Target, a glycosyltransferase from unclassified Eubacteriales (possibly a single domain of it): MEKQITYILPLLGRYEELAQSLYDTIESLKKIKDYIKLIVVLDGENWSSIPLIQMLKFEFEDVLVIEENQQTGILQILYDKAISEVDTRYIYFGMIGNVLSKENIEAFMVDPSSFTEIIEGGKK

Starting nanobody (VHH): EVQLVESGGGLVQPGGSLRLSCAASGFSVSDYFMAWFRQAPGKEREFVAESDLGGNLYYGASVVGRFTMSRDDSKNTVYLQMNSLRAEDTAVYYCAALEILGPGLARLYWGQGTLVTVSS

Structure prediction before any mutation:
Amino acid sequence: MEKQITYILPLLGRYEELAQSLYDTIESLKKIKDYIKLIVVLDGENWSSIPLIQMLKFEFEDVLVIEENQQTGILQILYDKAISEVDTRYIYFGMIGNVLSKENIEAFMVDPSSFTEIIEGGKK
Amino acid sequence: EVQLVESGGGLVQPGGSLRLSCAASGFSVSDYFMAWFRQAPGKEREFVAESDLGGNLYYGASVVGRFTMSRDDSKNTVYLQMNSLRAEDTAVYYCAALEILGPGLARLYWGQGTLVTVSS
């Protein structure tokens, strides 16, 4: 069955400060890879050489990696570039450190109207 | 049912102006993020302009200073005023809307597109 959600993950900021959170985010995304299409947007060339980005391309065979050559520092620019490539009905605007669980996606697929309660369960 | 219908495309000379309209039904344009994208032949779709829920306007670098987005809530319509048109502005222009469904989650709607051709 076709995937219904495109997960957009912008990589913005300094890798040295975000490395562990990025690793944790990628590990969590692996748990839901069968439910999502993944678009990763790199804010500047400095991200493209990071070993975690190469591992991400290996782990996600259908990932689309979009590179913004010039570092913008602007989250909205990265999201807008990704939106132009989305071909699914739904978008999840991800960030390093924020992760949809498999359980949340499964609940959404059964009843989309319940999504906000599920995602906000541990965070209000 | 949510629908977005673009209009106003056509043939225009370089340096000319054109105004595109996107008439929305099934929702209020003031409640959604509204945006314009474009796709030239053989190129990837590109962001042009957007209006957020607070009414703030954002533009792509290739059009800033030349294009102006606006909306008319009484007609439930968004507009793209395109001035100082150039050959590279030739594209199909798409209206898009984002329905916010929850933290981080949105549903994306596209219009059918309207063709703008800039040529002498």

The site spans a target helix bearing Gln76, Asp80, Ile83 and Ser84, a strand around Tyr90 to Phe93, and nearby Phe108 and Phe115. The binder's framework and CDR2 meet the helix, while CDR3 runs along the strand, its Gly104, Ala106 and Leu108 forming backbone hydrogen bonds with target Phe93, Ile91 and Arg89, respectively. Numbering is sequential along each chain, not by an antibody scheme.

All structures and outcomes here are computed, and none is measured in an assay.

## Design 1

With Leu98→Tyr and Leu105→Ala in CDR3, the design ranks far lower than the start. No reliable pose emerges. Leu98 only grazes target Ile83, Ile91 and Phe93, while Leu105 rests against Phe108 and Phe115. Crowding by tyrosine or lost hydrophobic contact at alanine could be responsible.

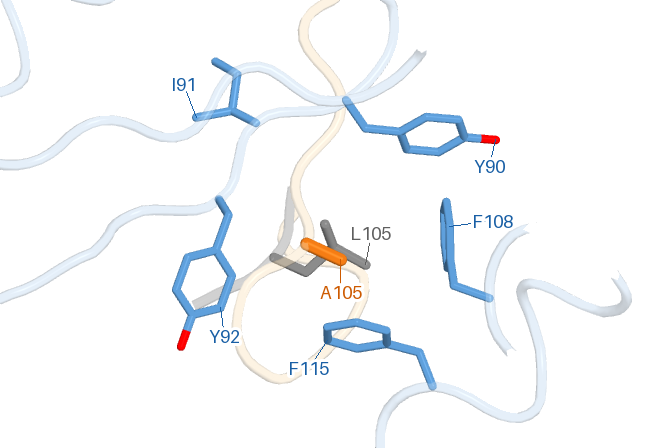
Leu105→Ala laid onto the earlier pose near target Phe108 and Phe115, with the old side chain gray, the new one orange and target residues blue. Here and below, any dashes link polar atoms that lie close in one sampled model; the text follows the consensus of the predictions, so the two can differ.

## Design 2

Gly104→Asp with Leu108→Ile is expected to reduce affinity sharply. Both positions pair with the target backbone, and Leu108 also touches Ile83, Val86 and Ile91. Added charge or β-branching may disturb this pairing, but the variant has no dependable pose to inspect.

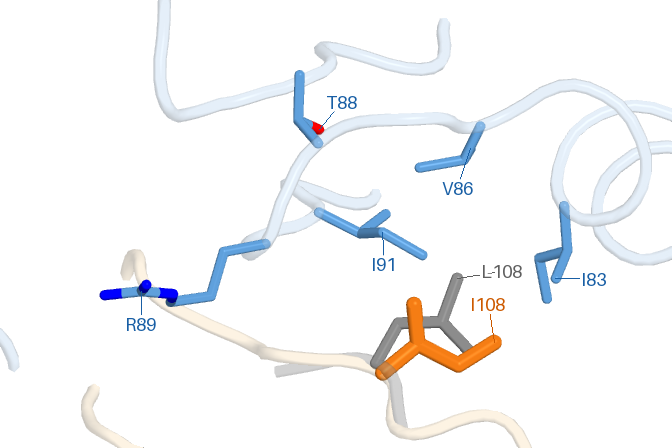
Leu108→Ile overlaid on the earlier pose beside target Ile83, Val86 and Ile91.

## Design 3

Arg107→Thr alone makes the modelled interface deteriorate badly. Arginine lies against target Arg89 and Tyr90 despite the like charge, whereas threonine hardly reaches them. The packing of a long side chain apparently outweighs relief from repulsion.

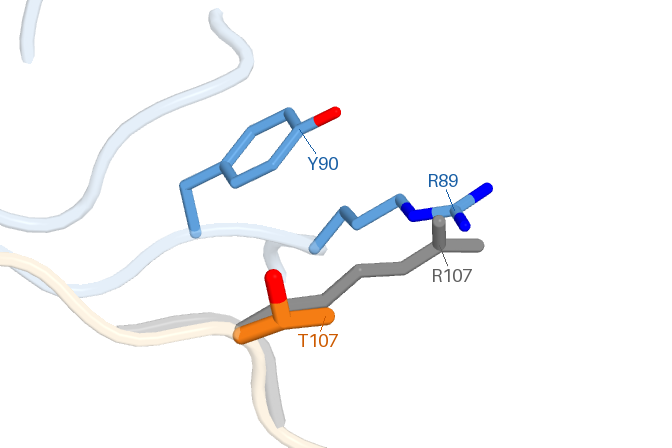
Arg107→Thr beside target Arg89 and Tyr90.

## Design 4

Leu105→Phe ranks higher and becomes the running best. The ring keeps leucine's contacts with target Phe108 and Phe115 and adds Tyr92 and Leu100, probably filling this largely aromatic pocket more completely. Elsewhere, binder Leu98 settles against target Phe93, and Pro103 leaves target Ile119.

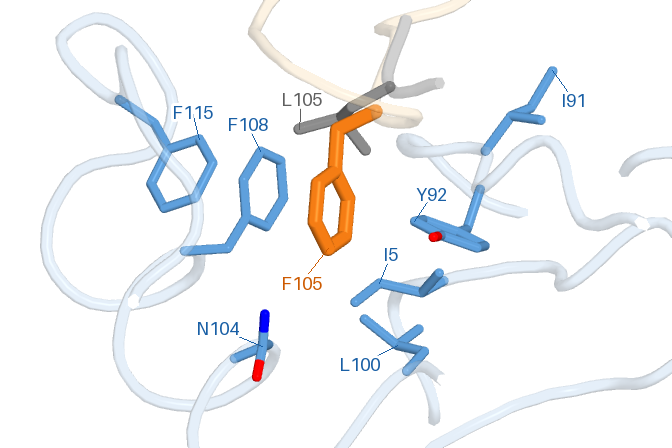
Leu105→Phe among target Tyr92, Leu100, Phe108 and Phe115.

## Design 5

Under Leu98→Phe and Leu108→Ala, the modelled interface deteriorates greatly. Alanine keeps the backbone bond to target Arg89 but gives up Ile83, Val86 and Ile91. The new ring at 98 moves from Phe93 to Ile83 and Ile91, seemingly a poor replacement, though either substitution could be at fault.

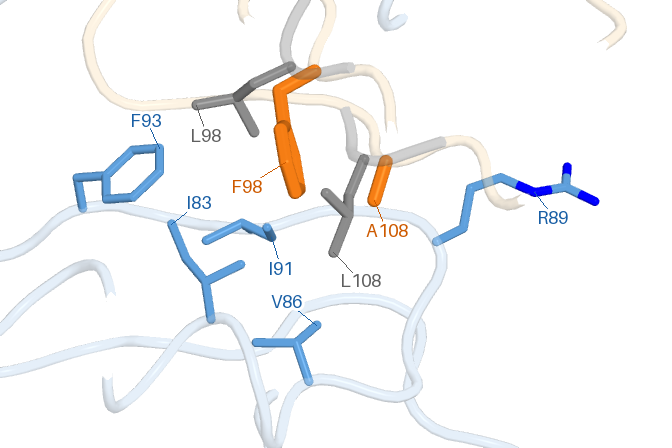
Leu98→Phe and Leu108→Ala near target Ile83, Val86, Ile91 and Phe93.

## Design 6

Glu50→His in CDR2, together with Leu101→Tyr in CDR3, ranks lower. Histidine keeps the hydrogen bond to target Gln76 and replaces a like-charge approach to Asp80 with another hydrogen bond. Tyrosine extends leucine's contacts with target Tyr90 and Phe108 to Pro112 and Ser113. These apparent gains leave the result unexplained, although framework Arg45 loses its packing against target Ser84.

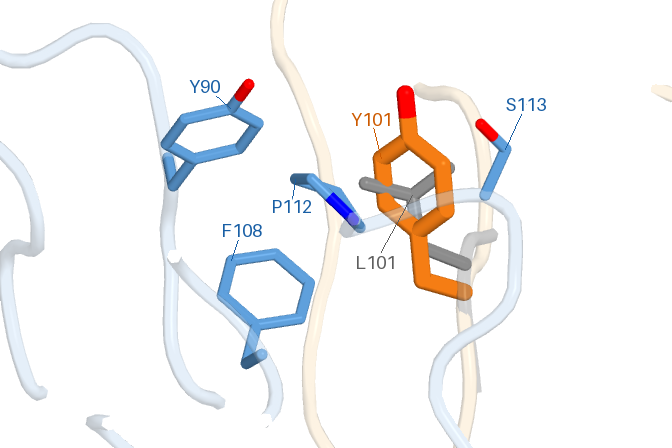
Leu101→Tyr beside target Tyr90, Phe108, Pro112 and Ser113.

## Design 7

A large drop in affinity is predicted for Pro103→Asp with Phe105→Leu. Proline sits against target Glu117 and Ile118, while aspartate only brushes that stretch. Leucine loses target Leu100 and reverses the gain of design 4, so it probably accounts for part of the drop.

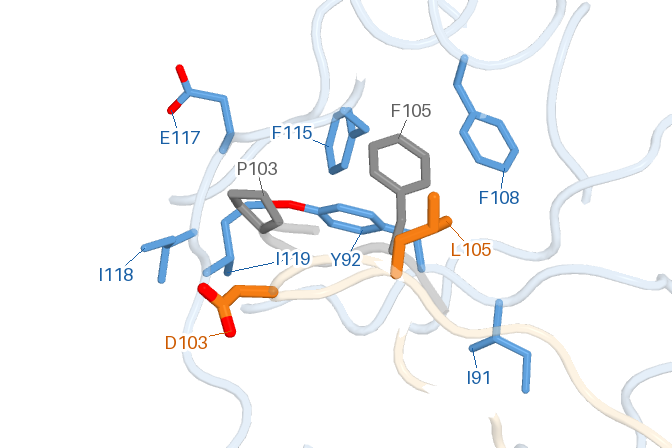
Pro103→Asp and Phe105→Leu near target Tyr92, Phe115, Glu117 and Ile118.

## Design 8

With Tyr32→Phe in CDR1 and Arg107→Glu, the modelled interface improves, giving a new running best. Glutamate preserves the packing against target Arg89 and Tyr90 that threonine lacks, and turns repulsion into a salt bridge with Arg89. Neither residue at 32 touches the target consistently, so glutamate is the likelier cause, though it is not tested alone.

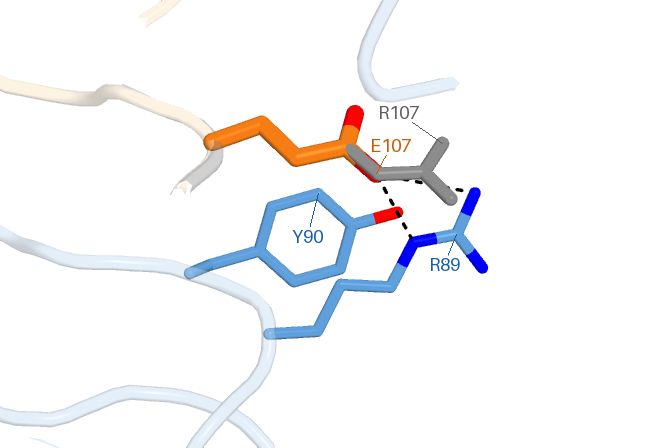
Arg107→Glu beside target Arg89 and Tyr90.

## Design 9

Phe105→Gly ranks far below the running best. The ring that meets target Tyr92, Leu100, Phe108 and Phe115 is gone, and the model finds no convincing pose. This suggests that the ring anchors CDR3, although glycine may also loosen the loop.

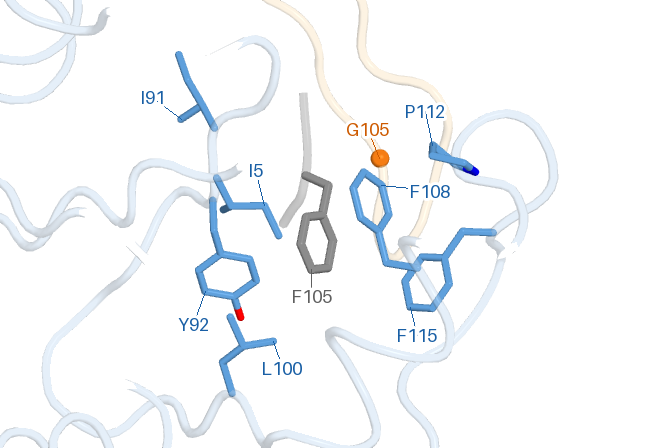
Phe105→Gly placed on the earlier pose among target Tyr92, Leu100, Phe108 and Phe115.

## Design 10

Glu50→Leu and Ala106→Pro together are expected to reduce affinity greatly. Leucine cannot keep glutamate's hydrogen bond to target Gln76. Proline lacks an amide hydrogen, which could break the backbone pairing of Ala106 with target Ile91. The pose is too uncertain to confirm either explanation.

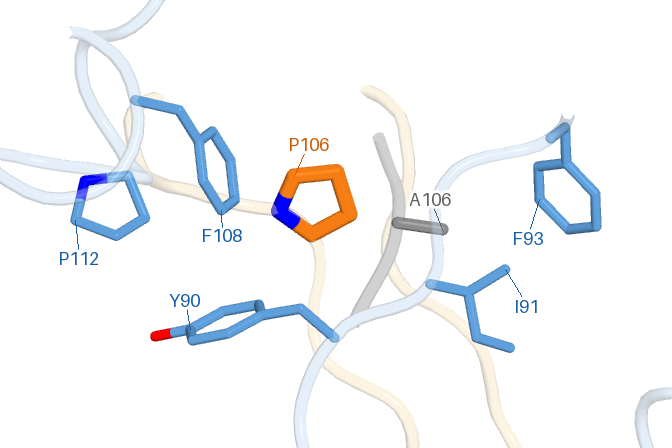
Ala106→Pro overlaid on the earlier pose near target Ile91 and Phe93.

## Design 11

The design carrying Phe105→His and Glu107→Asp ranks much lower. Histidine offers a smaller, more polar ring to the hydrophobic pocket, and aspartate keeps the charge with less reach toward target Arg89 and Tyr90. Either could matter, and no trustworthy pose is found.

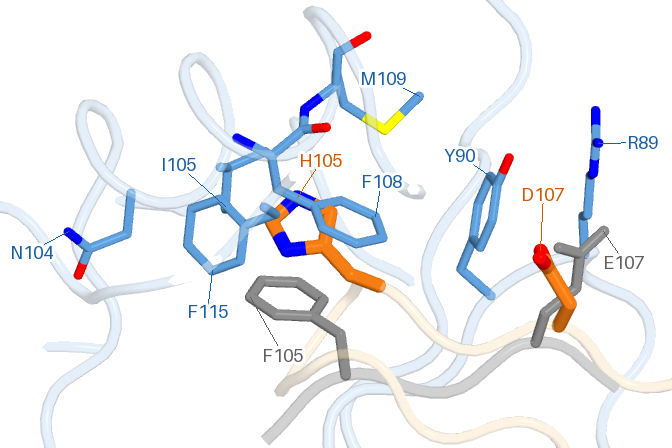
Phe105→His and Glu107→Asp laid onto the earlier pose near target Arg89, Tyr90, Phe108 and Phe115.

## Design 12

Pro103→Phe leaves the ranking essentially unchanged and is not kept. The ring retains target Phe115 and Thr116 while exchanging Glu117 and Ile118 for Ile119 and Glu120. This segment near the end of the target chain seems to accommodate bulk without rewarding it.

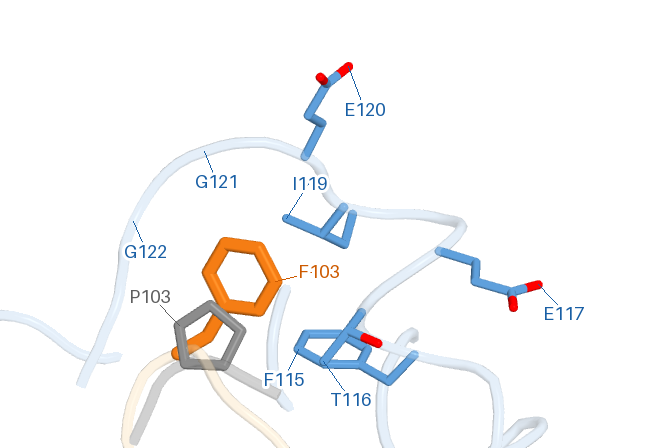
Pro103→Phe along target Phe115, Thr116, Ile119 and Glu120.

## Design 13

The modelled interface deteriorates with Leu98→Val and Phe105→Leu. Valine still meets target Phe93, but leucine at 105 holds only Phe108 and Phe115, losing Tyr92 and Leu100. That agrees with design 4 and points to the missing ring, without clearing valine.

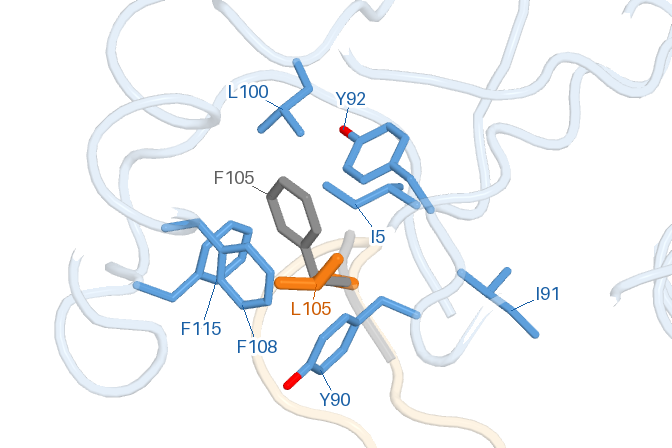
Phe105→Leu among target Tyr92, Leu100, Phe108 and Phe115.

## Design 14

Phe105→Ile with Ala106→Thr ranks far lower. The binding pose becomes unreliable. Isoleucine may fit the aromatic pocket poorly, and threonine adds a polar branch where alanine pairs with target Ile91 and touches Phe93. Their effects cannot be separated.

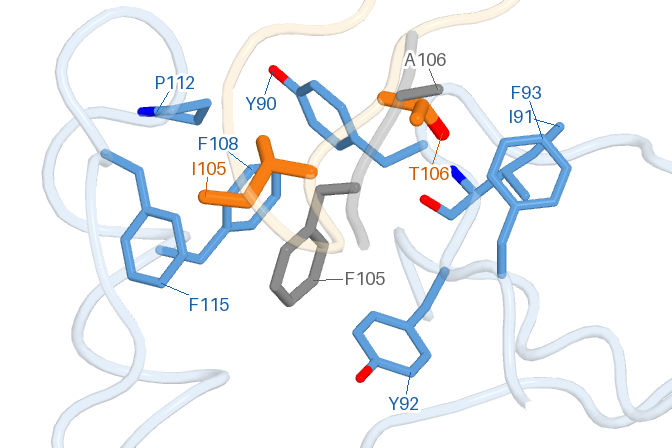
Phe105→Ile and Ala106→Thr set onto the earlier pose near target Ile91, Tyr92, Phe93 and Phe108.

## Design 15

On its own, Leu108→Phe is expected to reduce affinity substantially. The ring keeps leucine's contacts with target Ile83, Val86 and Ile91 and the backbone bond to Arg89. Binder Phe105 even gains target Ile5, but framework Arg45 loses its backbone hydrogen bond to Ser84. The extra bulk may nudge the framework off the helix.

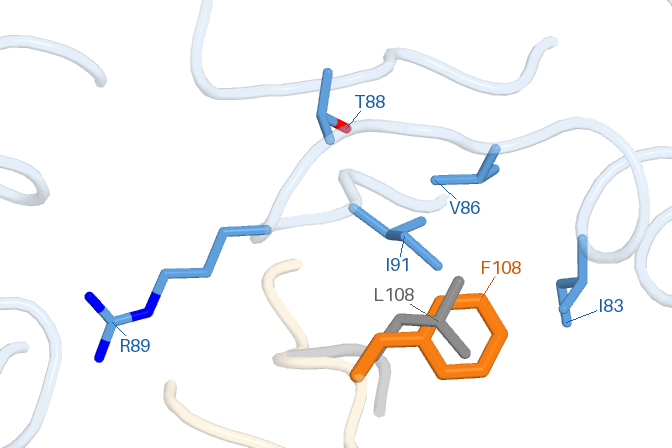
Leu108→Phe against target Ile83, Val86 and Ile91.

## Design 16

Gly102→Phe plus Ala106→Trp makes the modelled interface deteriorate severely. The pose shifts, and neither new ring finds a lasting contact. Position 106 loses its backbone bond to target Ile91, and binder Leu101 and Pro103 also lose packing. Glycine at 102 only skims target Phe115, and either large ring may displace the loop.

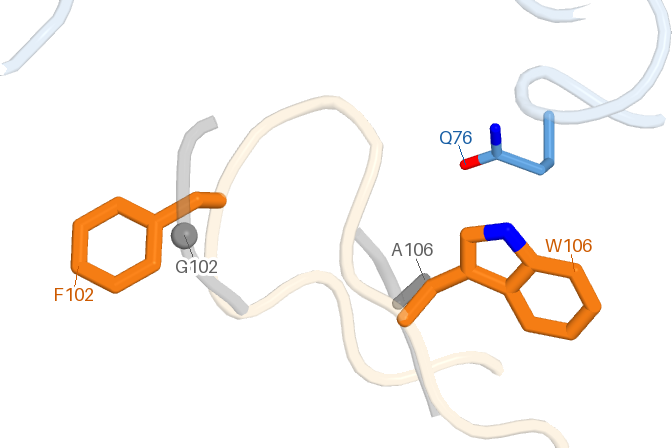
Gly102→Phe and Ala106→Trp, with the old binder laid onto the new pose and target Gln76 drawn.

## Design 17

Tyr58→Arg in CDR2 with Leu108→Val is expected to enhance affinity and becomes the running best. Where tyrosine has no regular partner, arginine lies against target Ile77 and forms a salt bridge with Asp80. Valine keeps Ile91 and the backbone bond to Arg89 but releases Ile83 and Val86, while binder Pro103 loses target Thr116 and Ile118. The salt bridge plausibly drives the gain, and valine may be merely tolerated.

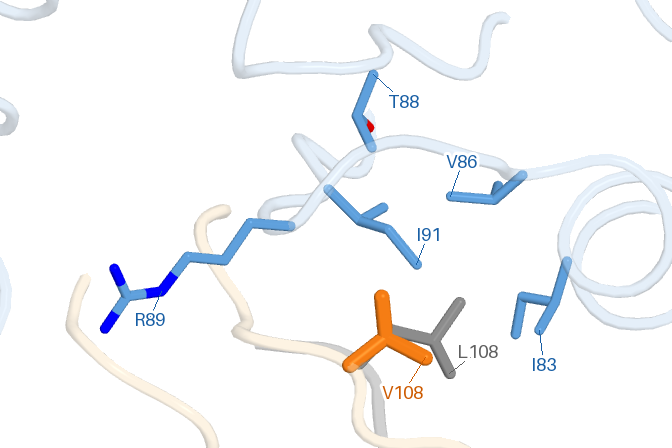
Leu108→Val near target Ile83, Val86, Arg89 and Ile91.

## Final design

Design 17 is the overall best, carrying Tyr32→Phe, Tyr58→Arg, Leu105→Phe, Arg107→Glu and Leu108→Val. It ranks far higher than the start, and its interface is predicted with confidence.

Final sequence: EVQLVESGGGLVQPGGSLRLSCAASGFSVSDFFMAWFRQAPGKEREFVAESDLGGNLRYGASVVGRFTMSRDDSKNTVYLQMNSLRAEDTAVYYCAALEILGPGFAEVYWGQGTLVTVSS

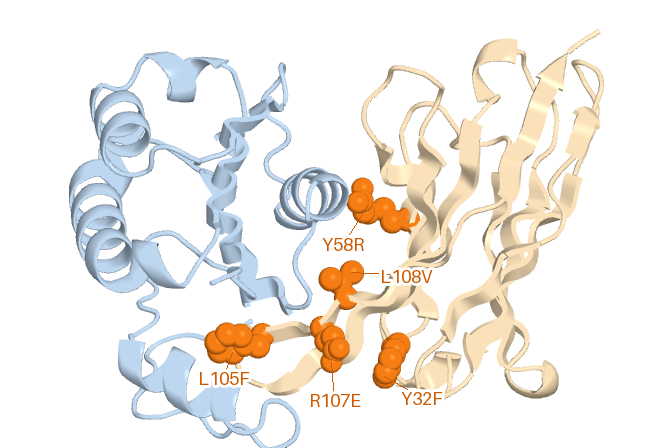
The final complex, with the target pale blue, the binder pale orange and side chains that differ from the start as orange spheres.

## What this target wants

The predictions favor a CDR3 whose backbone at 104, 106 and 108 pairs with the target strand, and a phenylalanine at 105 among target Tyr92, Leu100, Phe108 and Phe115. They also favor long, complementary charges: binder Glu107 facing target Arg89, and binder Arg58 facing target Asp80, although each arrives with a second substitution. Position 108 suits a medium-sized aliphatic residue, leucine or valine. Binder Leu98 and Leu101 add hydrophobic contact, and framework Phe37, Arg45, Phe47 and Trp110 hold the helix.

The clearest predicted liabilities, each tested alone, are glycine at 105, threonine at 107 and phenylalanine at 108. Paired substitutions also suggest keeping Gly102, Gly104 and Ala106 small and avoiding proline at 106. Extra contacts, as at 101 and 103, do not by themselves bring a higher ranking.